# Reading a minibinder interface on an HPA2-like acetyltransferase

The binder covers a varied stretch of the histone acetyltransferase HPA2-like acetyltransferase from Gammaproteobacteria. This surface includes helices bearing aromatic and aliphatic side chains, an exposed loop, and strands that mix charged, polar and nonpolar residues.

The target sequence is: MSLIIRPYQSRDARPLAELFYASVHRSALGPYNQAQLDAWAPYPIDYGLWRQKLDLLQPLVAEQDGTLTGFMTLEPSGLIGLAFTHPDFQRQGVAQALYRQLEHRAREQGLTQLTVDASKLAKPFFAKQGFSVTSENQVQRRGKILVNWTMEKAL

The starting minibinder, 94 residues long, is: EIIKALNEAKKIADKEVEEFLKNNNSKFDVKLQLQFGDYPGEGAQVILFIRLKGAKLYYRIKSKSFVKPNFVGVSKKELKEKFKELLEEVKKRL

Here is the predicted structure of the unmutated complex.
């Protein structure tokens, strides 16, 4: 079983939107209640919006045997805007592989710092990558408040 | 194209922070961050991070309005105004 990290292609948009939805609703239940999850990842999935967003952000995509298993975005500011792993492929090194490639690209671009607004689920992962919490945030999404944390890592 | 505009706006924002710190023998750490809005066609939000030197956590506040749709035509004046607005909002909370 080989995991590969590759650039985004526009045809990935639909399965990545589905991956985001699955990740939110299957992995984040517990730390967040259902109303918060519905606000974060509403149904039905707006595939047109996701296509436009992902075409703009150009994520790194993880693929294993033809299945998309995760993605991460790096904005020019050094912000990791999206970081999600498919719930059926967790604890298989997907996030680590994505992050390693993303950090390499950040260094090649001359970035001196990475920043992420991490959910409760993502916070432990980024802490293990050497990120430190710099702010606790209350984010409003579709009328609901979700807590996340700004974390930073010097490169 | 939009990425190029974001990079230019980032350079302008970094320069404004540098000028602020030079002109205000400041006891603060200050950062500006720009990020895309949630939807295509929206500009970026400007986010201010500020703390006293030595503090562990930054206070974070973001602009309520976007800086020009799609970052096209973002000016130094506009970024400077947003920076000033965020600083005033922080002062109200201190």
């Amino acid at each position: 079983m080989s995991l590969i990290i590759r650039p985004y292609q526009s045809r990935d948009a639909r399965p990545l939107a589905e991956l985001f939805y699955a990740s939110v609703h299957r992995s984040a239940l517990g730390p967040y209640n259902q109303a918060q999850l519905d606000a974060w990842a509403p149904y039905p999935i707006d595939y047109g919006l996701w296509r436009q967003k992902l075409d703009l952000l150009q994520p790194l995509v993880a693929e294993q045997d033809g299945t998309l298993t995760g993605f991460m975005t790096l904005e020019p500011s050094g912000l990791i805007g999206l970081a999600f792993t498919h719930p059926d492929f967790q604890r298989q090194g997907v996030a680590q592989a994505l992050y390693r490639q993303l950090e390499h690209r950040a260094r090649e671009q001359g970035l001196t710092q990475l920043t992420v607004d991490a959910s409760k689920l993502a916070k432990p992962f980024f802490a293990k990558q050497g990120f430190s919490v710099t702010s606790e945030n209350q984010v409003q999404r579709r009328g609901k408040i979700l807590v996340n944390w700004t974390m930073e890592k010097a490169l | 194209e939009i990425i190029k505009a974001l990079n230019e706006a980032k350079k302008i924002a970094d320069k404004e922070v540098e000028e602020f710190l030079k002109n205000n023998n400041s006891k603060f750490d200050v950062k500006l961050q720009l990020q895309f809005g949630d939807y295509p066609g929206e500009g970026a939000q400007v986010i201010l991070f500020i703390r006293l030197k030595g503090a562990k956590l930054y206070y974070r506040i973001k602009s309520k309005s976007f800086v020009k749709p799609n970052f096209v035509g973002v000016s130094k004046k506009e970024l400077k105004e947003k920076f000033k607005e965020l600083l005033e909002e922080v002062k109200k909370r201190l």

At the start, the binder's first helix lies against target L56, P76 and S77. The binder loop carrying F36, Y39 and P40 reaches the target helix around L49 and L57, while binder L57, Y58 and R60 meet the target strands at V133, T134, N137 and D117.

All structures and binding effects here are computed, and none is measured. Each round makes one substitution in the template, meaning the best design so far.

## Round 1: Q35I

Does Q35I do anything to binding at all? Yes, it is predicted to weaken it. Binder Q35, in the first strand, rests against target L79. Isoleucine might seem a natural partner for leucine, but the variant cannot be placed reliably on the target, so its contacts offer no explanation. The starting design remains the template.

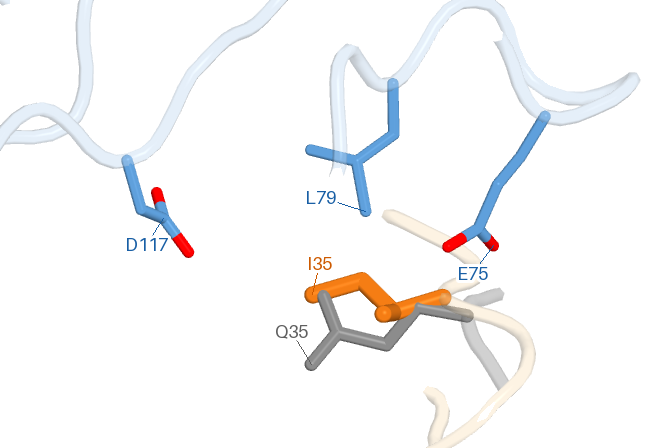
Q35I is laid onto the earlier pose near target E75, L79 and D117, with the old side chain gray, the new one orange and target residues blue. The close-ups each come from a single predicted structure, whose polar contacts are dashed; a bond that most other predictions lack is treated as absent in the text.

## Round 2: L6P

Does the L6P variant show enhanced affinity over the template? No, its predicted affinity is diminished. Binder L6 sits in the first helix and touches target P76, whereas the proline variant has no dependable bound arrangement. Proline lacks the backbone hydrogen bond donor that a helix relies on, so it may distort this part of the binder. L6 stays.

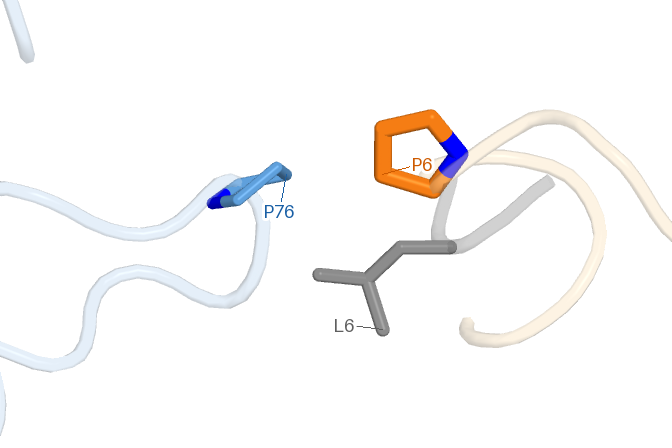
L6P is overlaid on the earlier pose beside target P76.

## Round 3: D38R

Up, down or flat: how does D38R affect binding? Up, and by a large predicted margin. Binder D38, in the loop, only grazes target L49 and K53. Arginine instead lies against target G81 and L82 and forms a salt bridge with D117. Its neighbors adjust too: the backbones of binder F36 and G37 gain hydrogen bonds to target K53, F36 trades target L56 for P76, and binder Y39 leaves target L49.

With target E75 and D117 in this region, an acidic side chain is plausibly unwelcome, so the gain could come from removing aspartate as well as from adding arginine. D38R enters the template.

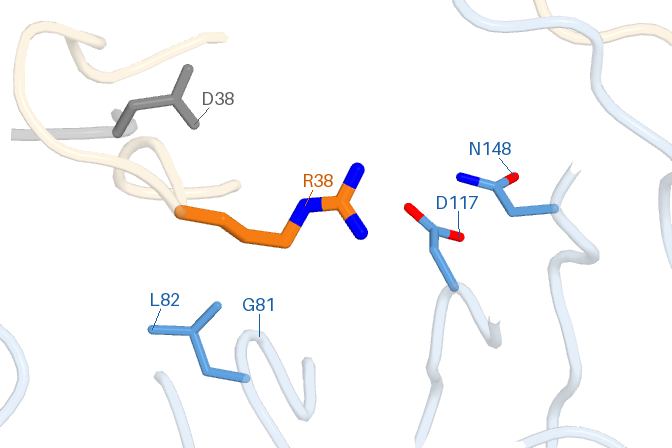
D38R is shown near target G81, L82, D117 and N148, with the old binder laid onto the new pose.

## Round 4: G37T

Does G37T cost us anything? Yes, some predicted binding is lost. The backbone of binder G37 hydrogen bonds to target K53. Threonine contacts target G81 instead, and binder R38 loses both its own G81 contact and its salt bridge to target D117. Glycine probably allows a close fit or a backbone bend that a branched side chain disturbs. The template keeps G37.

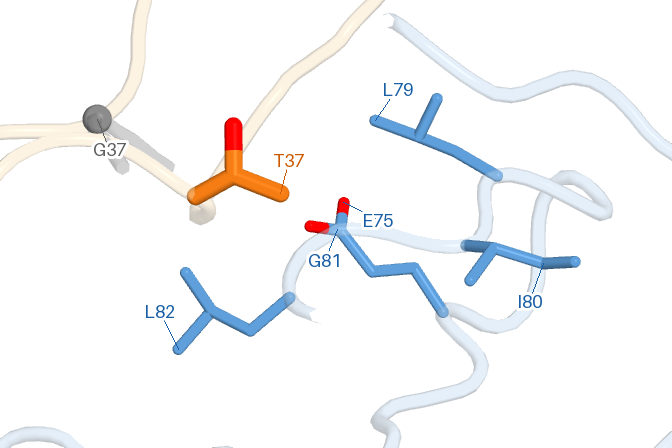
G37T appears among target E75, L79, G81 and L82, with the old binder laid onto the new pose.

## Round 5: P40L

Which binds more strongly, P40L or the template? The template, by a wide computed margin. Binder P40 nestles against target L49 and W50. Leucine keeps those partners and adds backbone hydrogen bonds to target R141 and R142, but the surrounding loop shifts. Among other changes, binder Y39 loses target F20, and binder R38 no longer rests against target G81.

Proline's rigid ring may hold the loop in a shape that suits this surface, which new hydrogen bonds do not make up for. P40 stays.

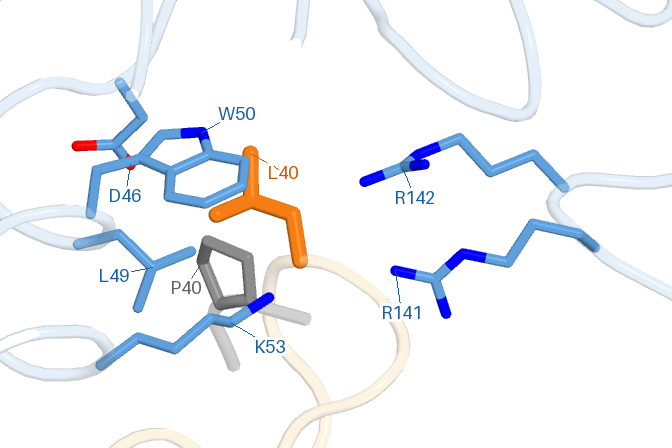
P40L is shown with target L49, W50, K53, R141 and R142.

## Round 6: Y39D

Does Y39D change binding at all? Not really, it is predicted to be neutral. In the template's loop, Y39 sits among target F20, W40, L82 and R141 and hydrogen bonds to W40. Aspartate replaces all this with salt bridges to target R141 and R142, while neighboring binder residues lose contacts with target P76, L79 and G81. Charge pairing seems to compensate for the lost aromatic fit. With no advantage gained, the template keeps Y39.

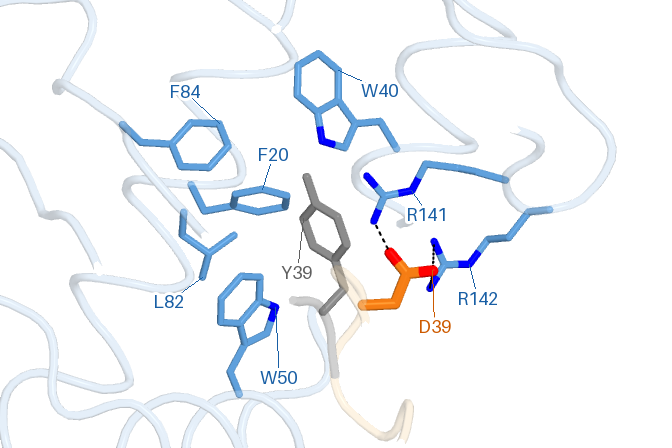
Y39D is shown among target F20, W40, L82, R141 and R142.

## Round 7: Q33K

Does Q33K enhance affinity over the template? No, modelled affinity falls. Binder Q33, in the first strand, touches target L79. Lysine preserves that contact and adds a salt bridge to target D117, so the contacts do not explain the decline. Binder R38 already pairs with D117, and another positive charge there may cost more than it returns. Q33 is retained.

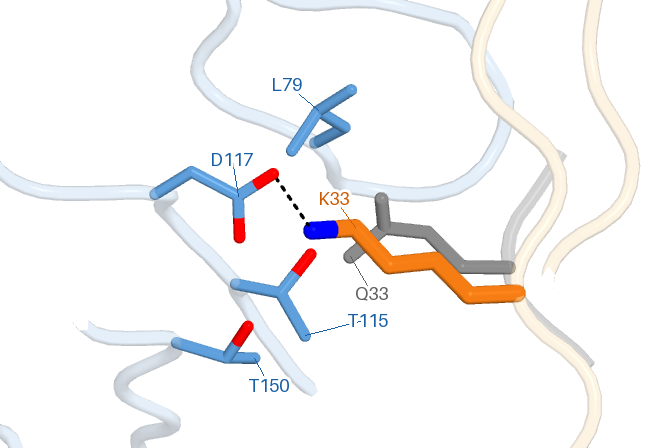
Q33K is shown beside target L79, T115, D117 and T150.

## Round 8: R38S

Does R38S send binding up, down or leave it flat? Flat, according to the prediction. Serine gives up arginine's salt bridge to target D117 and only brushes E75, L79, G81 and L82. Binder Y39 also loses its hydrogen bond to target W40 and its contact with L82.

That these losses matter so little suggests that the gain in round 3 owes much to removing aspartate. R38 remains in the template.

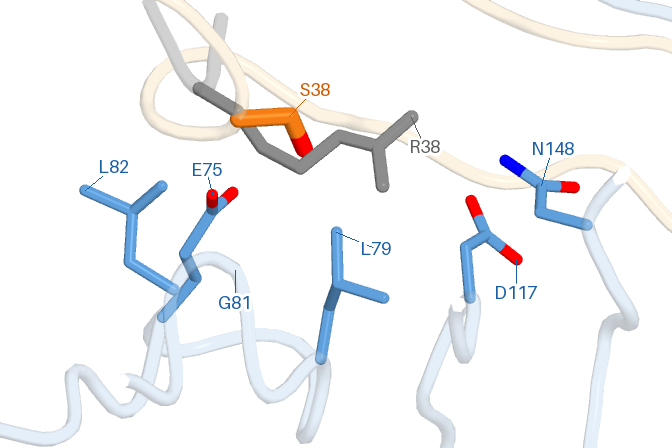
R38S is shown near target E75, L79, G81, L82 and D117.

## Round 9: P40M

Is there a binding cost to P40M? Yes, the predicted loss is large. Methionine is hydrophobic and could in principle cover target L49 and W50 as the binder's proline does, yet no trustworthy pose emerges. As with leucine, the likely problem is that the loop loses proline's restraint. The template is unchanged.

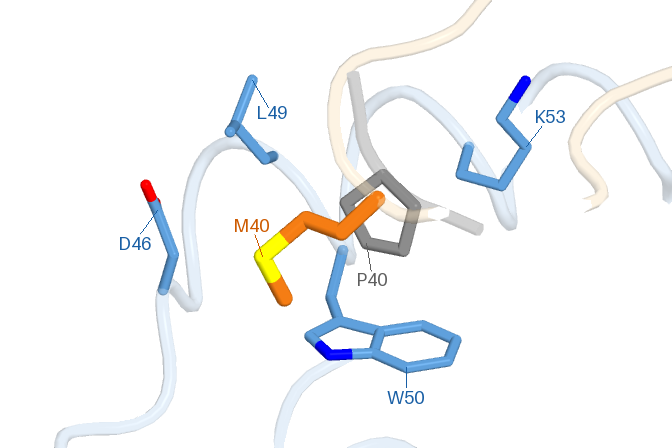
P40M is overlaid on the earlier pose near target D46, L49, W50 and K53.

## Round 10: P40Y

If we rank P40Y against the template, which binds more strongly? The template is predicted to be far stronger. An aromatic ring might be expected to suit target L49 and W50, but this variant also lacks a convincing placement. Leucine, methionine and tyrosine all fare badly at binder position 40, pointing to a need for proline's compact size or constrained backbone. P40 stays.

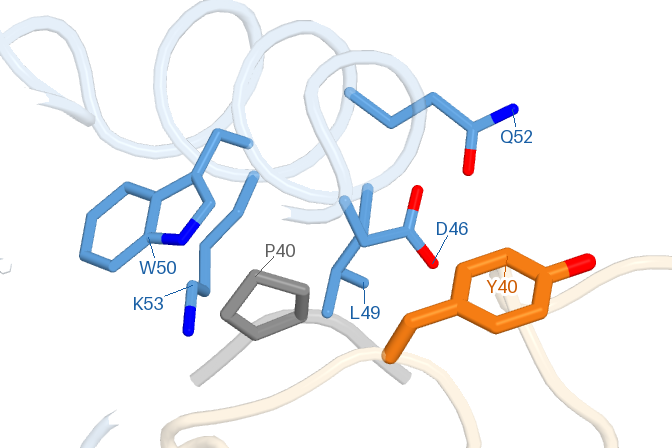
P40Y is shown with target D46, L49, W50, Q52 and K53.

## Round 11: L6Y

Does L6Y do anything to binding? Yes, it greatly strengthens predicted binding. In the current template, binder L6 no longer makes lasting contact with the target. Tyrosine reaches from the first helix to target P76 and S77. Elsewhere, binder I2 meets target L56, binder R38 hydrogen bonds to the backbone of target G81, and binder R60 forms a salt bridge with target D117. Some other contacts with target K53 and L56 are lost.

Aromatic rings often sit well against proline, and tyrosine probably spans the gap while preserving the helix that L6P may disrupt. L6Y joins D38R in the template.

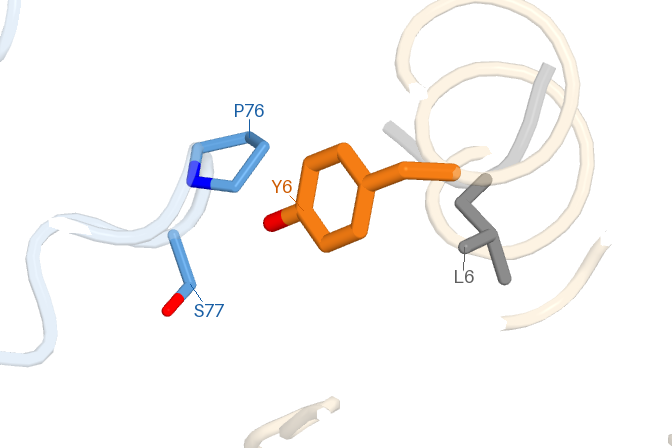
L6Y is shown beside target P76 and S77.

## Round 12: R38S

With Y6 in place, does R38S show enhanced affinity? No, computed affinity is comparable. Binder R38 hydrogen bonds to the backbone of target G81, touches L82 and pairs with D117, but it also lies near the positive charge of target R141. Serine only skims this area, and binder E42 regains a backbone hydrogen bond to target K53. Arginine's attractions may be partly offset by repulsion and the cost of shedding water. The template keeps R38.

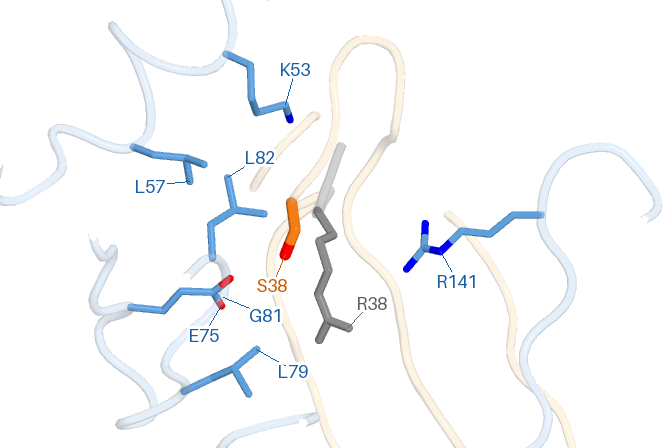
R38S is shown among target K53, E75, G81, L82 and R141.

## Round 13: L57Q

Up, down or flat: where does L57Q take binding? Sharply down, in the prediction. Binder L57 lies in a loop against target V133 and T134, next to the backbone hydrogen bond between binder Y58 and target T134. The glutamine variant yields no reliable pose. A polar amide is probably a poor cover for this patch, where leucine may help hold the two backbones together. Binder L57 stays.

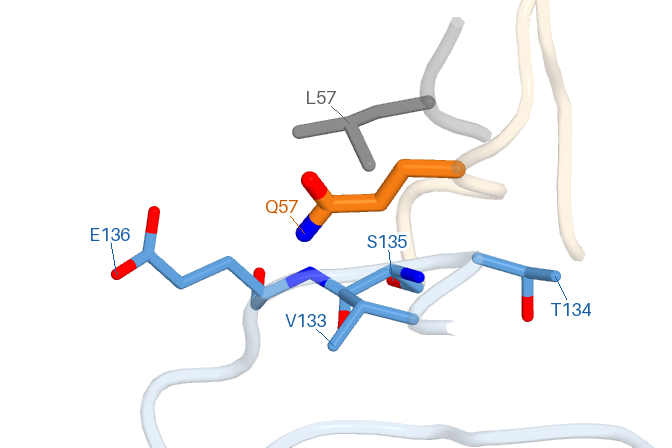
L57Q is overlaid on the earlier pose along target V133, T134, S135 and E136.

## Round 14: R60N

Does R60N cost us any binding? Yes, a great deal of modelled binding is lost. From the third strand, binder R60 forms a salt bridge with target D117 and leans on N137. Asparagine maintains no contact with the target, and binder F49 also parts from target T150. The shorter, neutral side chain seems to lack the reach or charge this position needs. R60 is retained.

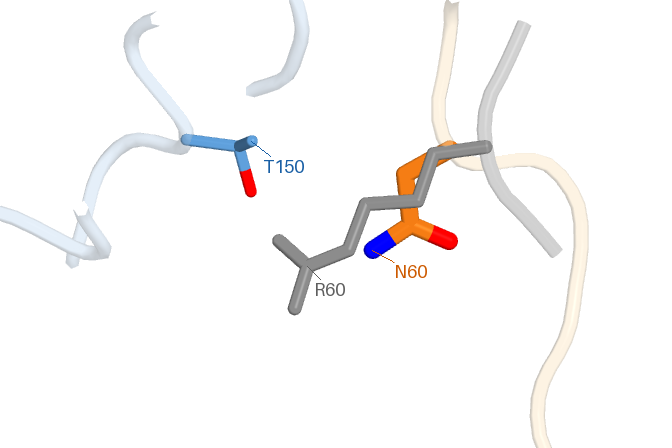
R60N is shown with target T150, with the old binder laid onto the new pose.

## Round 15: F83I

Between F83I and the template, which binds more strongly? The variant is predicted to be stronger. Binder position 83 lies in the second helix, where neither side chain has a persistent target partner. The changes occur elsewhere: binder Q33 gains a hydrogen bond to target D117, binder E42 gains a backbone hydrogen bond to target K53, and binder R60 exchanges its D117 salt bridge for contact with target V139. Binder I2 and F49 lose target L56 and T150, respectively.

The effect is presumably indirect, perhaps through the binder's internal packing. F83I is carried forward with L6Y and D38R.

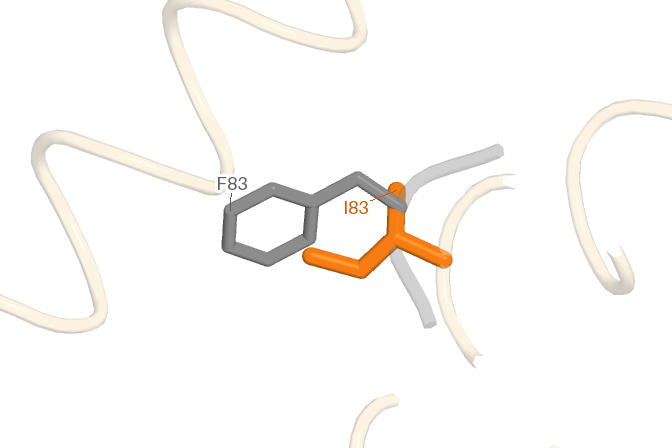
F83I is shown with no target residue close enough to draw.

## Round 16: I2E

Does I2E have any effect on binding? Not really, the prediction is about the same. At the start of the binder's first helix, I2 has only glancing contact with target P76, and glutamate is similarly peripheral beside target L56. A position at the rim can probably leave a charge in water at little cost. The template keeps I2.

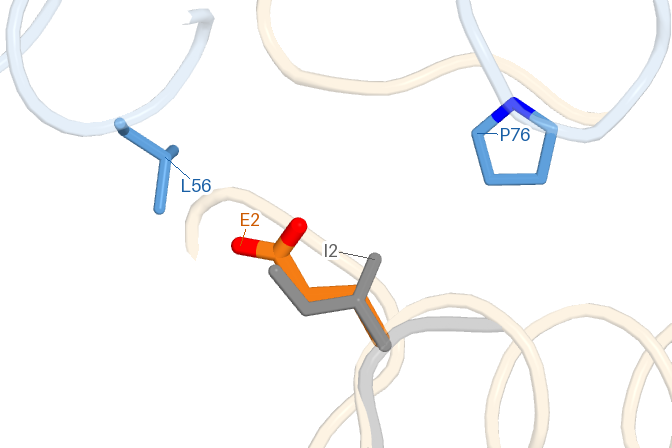
I2E is shown near target L56 and P76.

## Round 17: L34S

Does L34S improve on the template's affinity? No, predicted affinity is diminished. Binder L34, in the first strand, only brushes target E75 and S77, and serine likewise just reaches S77. However, binder Q33 loses its hydrogen bond to target D117, and binder R60 loses target V139. Leucine may support the fold that positions those residues. L34 stays.

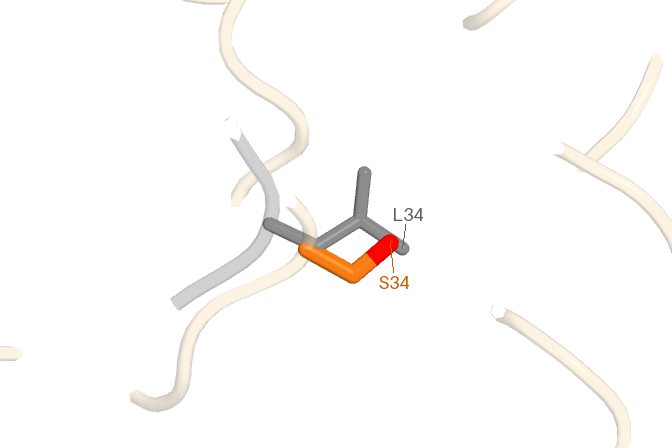
L34S is shown without target residues, as none is near enough to draw.

## What this target wants from a binder

The best design overall carries L6Y, D38R and F83I. Its interface is modelled with confidence, and it is predicted to bind far better than the start.

Its sequence is: EIIKAYNEAKKIADKEVEEFLKNNNSKFDVKLQLQFGRYPGEGAQVILFIRLKGAKLYYRIKSKSFVKPNFVGVSKKELKEKIKELLEEVKKRL

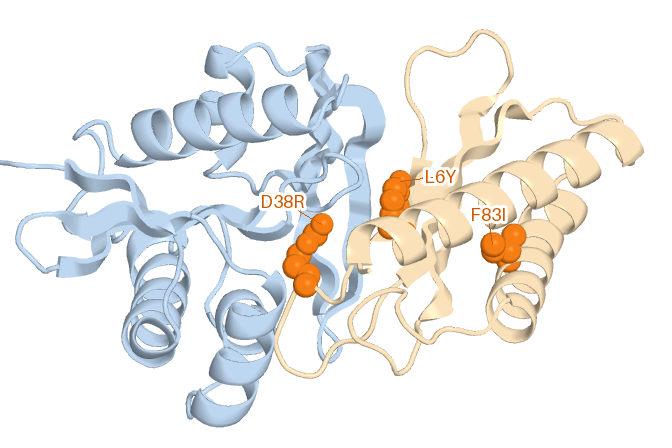
The final complex shows the target in pale blue and the binder in pale orange, with the side chains changed by L6Y, D38R and F83I as orange spheres.

The predictions favor tyrosine at binder position 6 against target P76 and S77, hydrophobic leucine at binder position 57 against target V133 and T134, and a long arginine at binder position 60 reaching target N137. In the binder's central loop, they favor glycine at 37 and proline at 40, the latter against target L49 and W50. Binder position 38 accepts arginine or serine, and position 39 accepts either tyrosine by target F20 and W40 or aspartate paired with target R141 and R142. Behind the interface, binder L34 and I83 appear to give indirect support.

The predictions argue against aspartate at binder position 38, larger residues at 37 or 40, proline at 6, polar replacements at 34 or 57, and a short side chain at 60. They also prefer glutamine to lysine at 33 and to isoleucine at 35, however inviting an extra salt bridge or hydrophobic contact may look.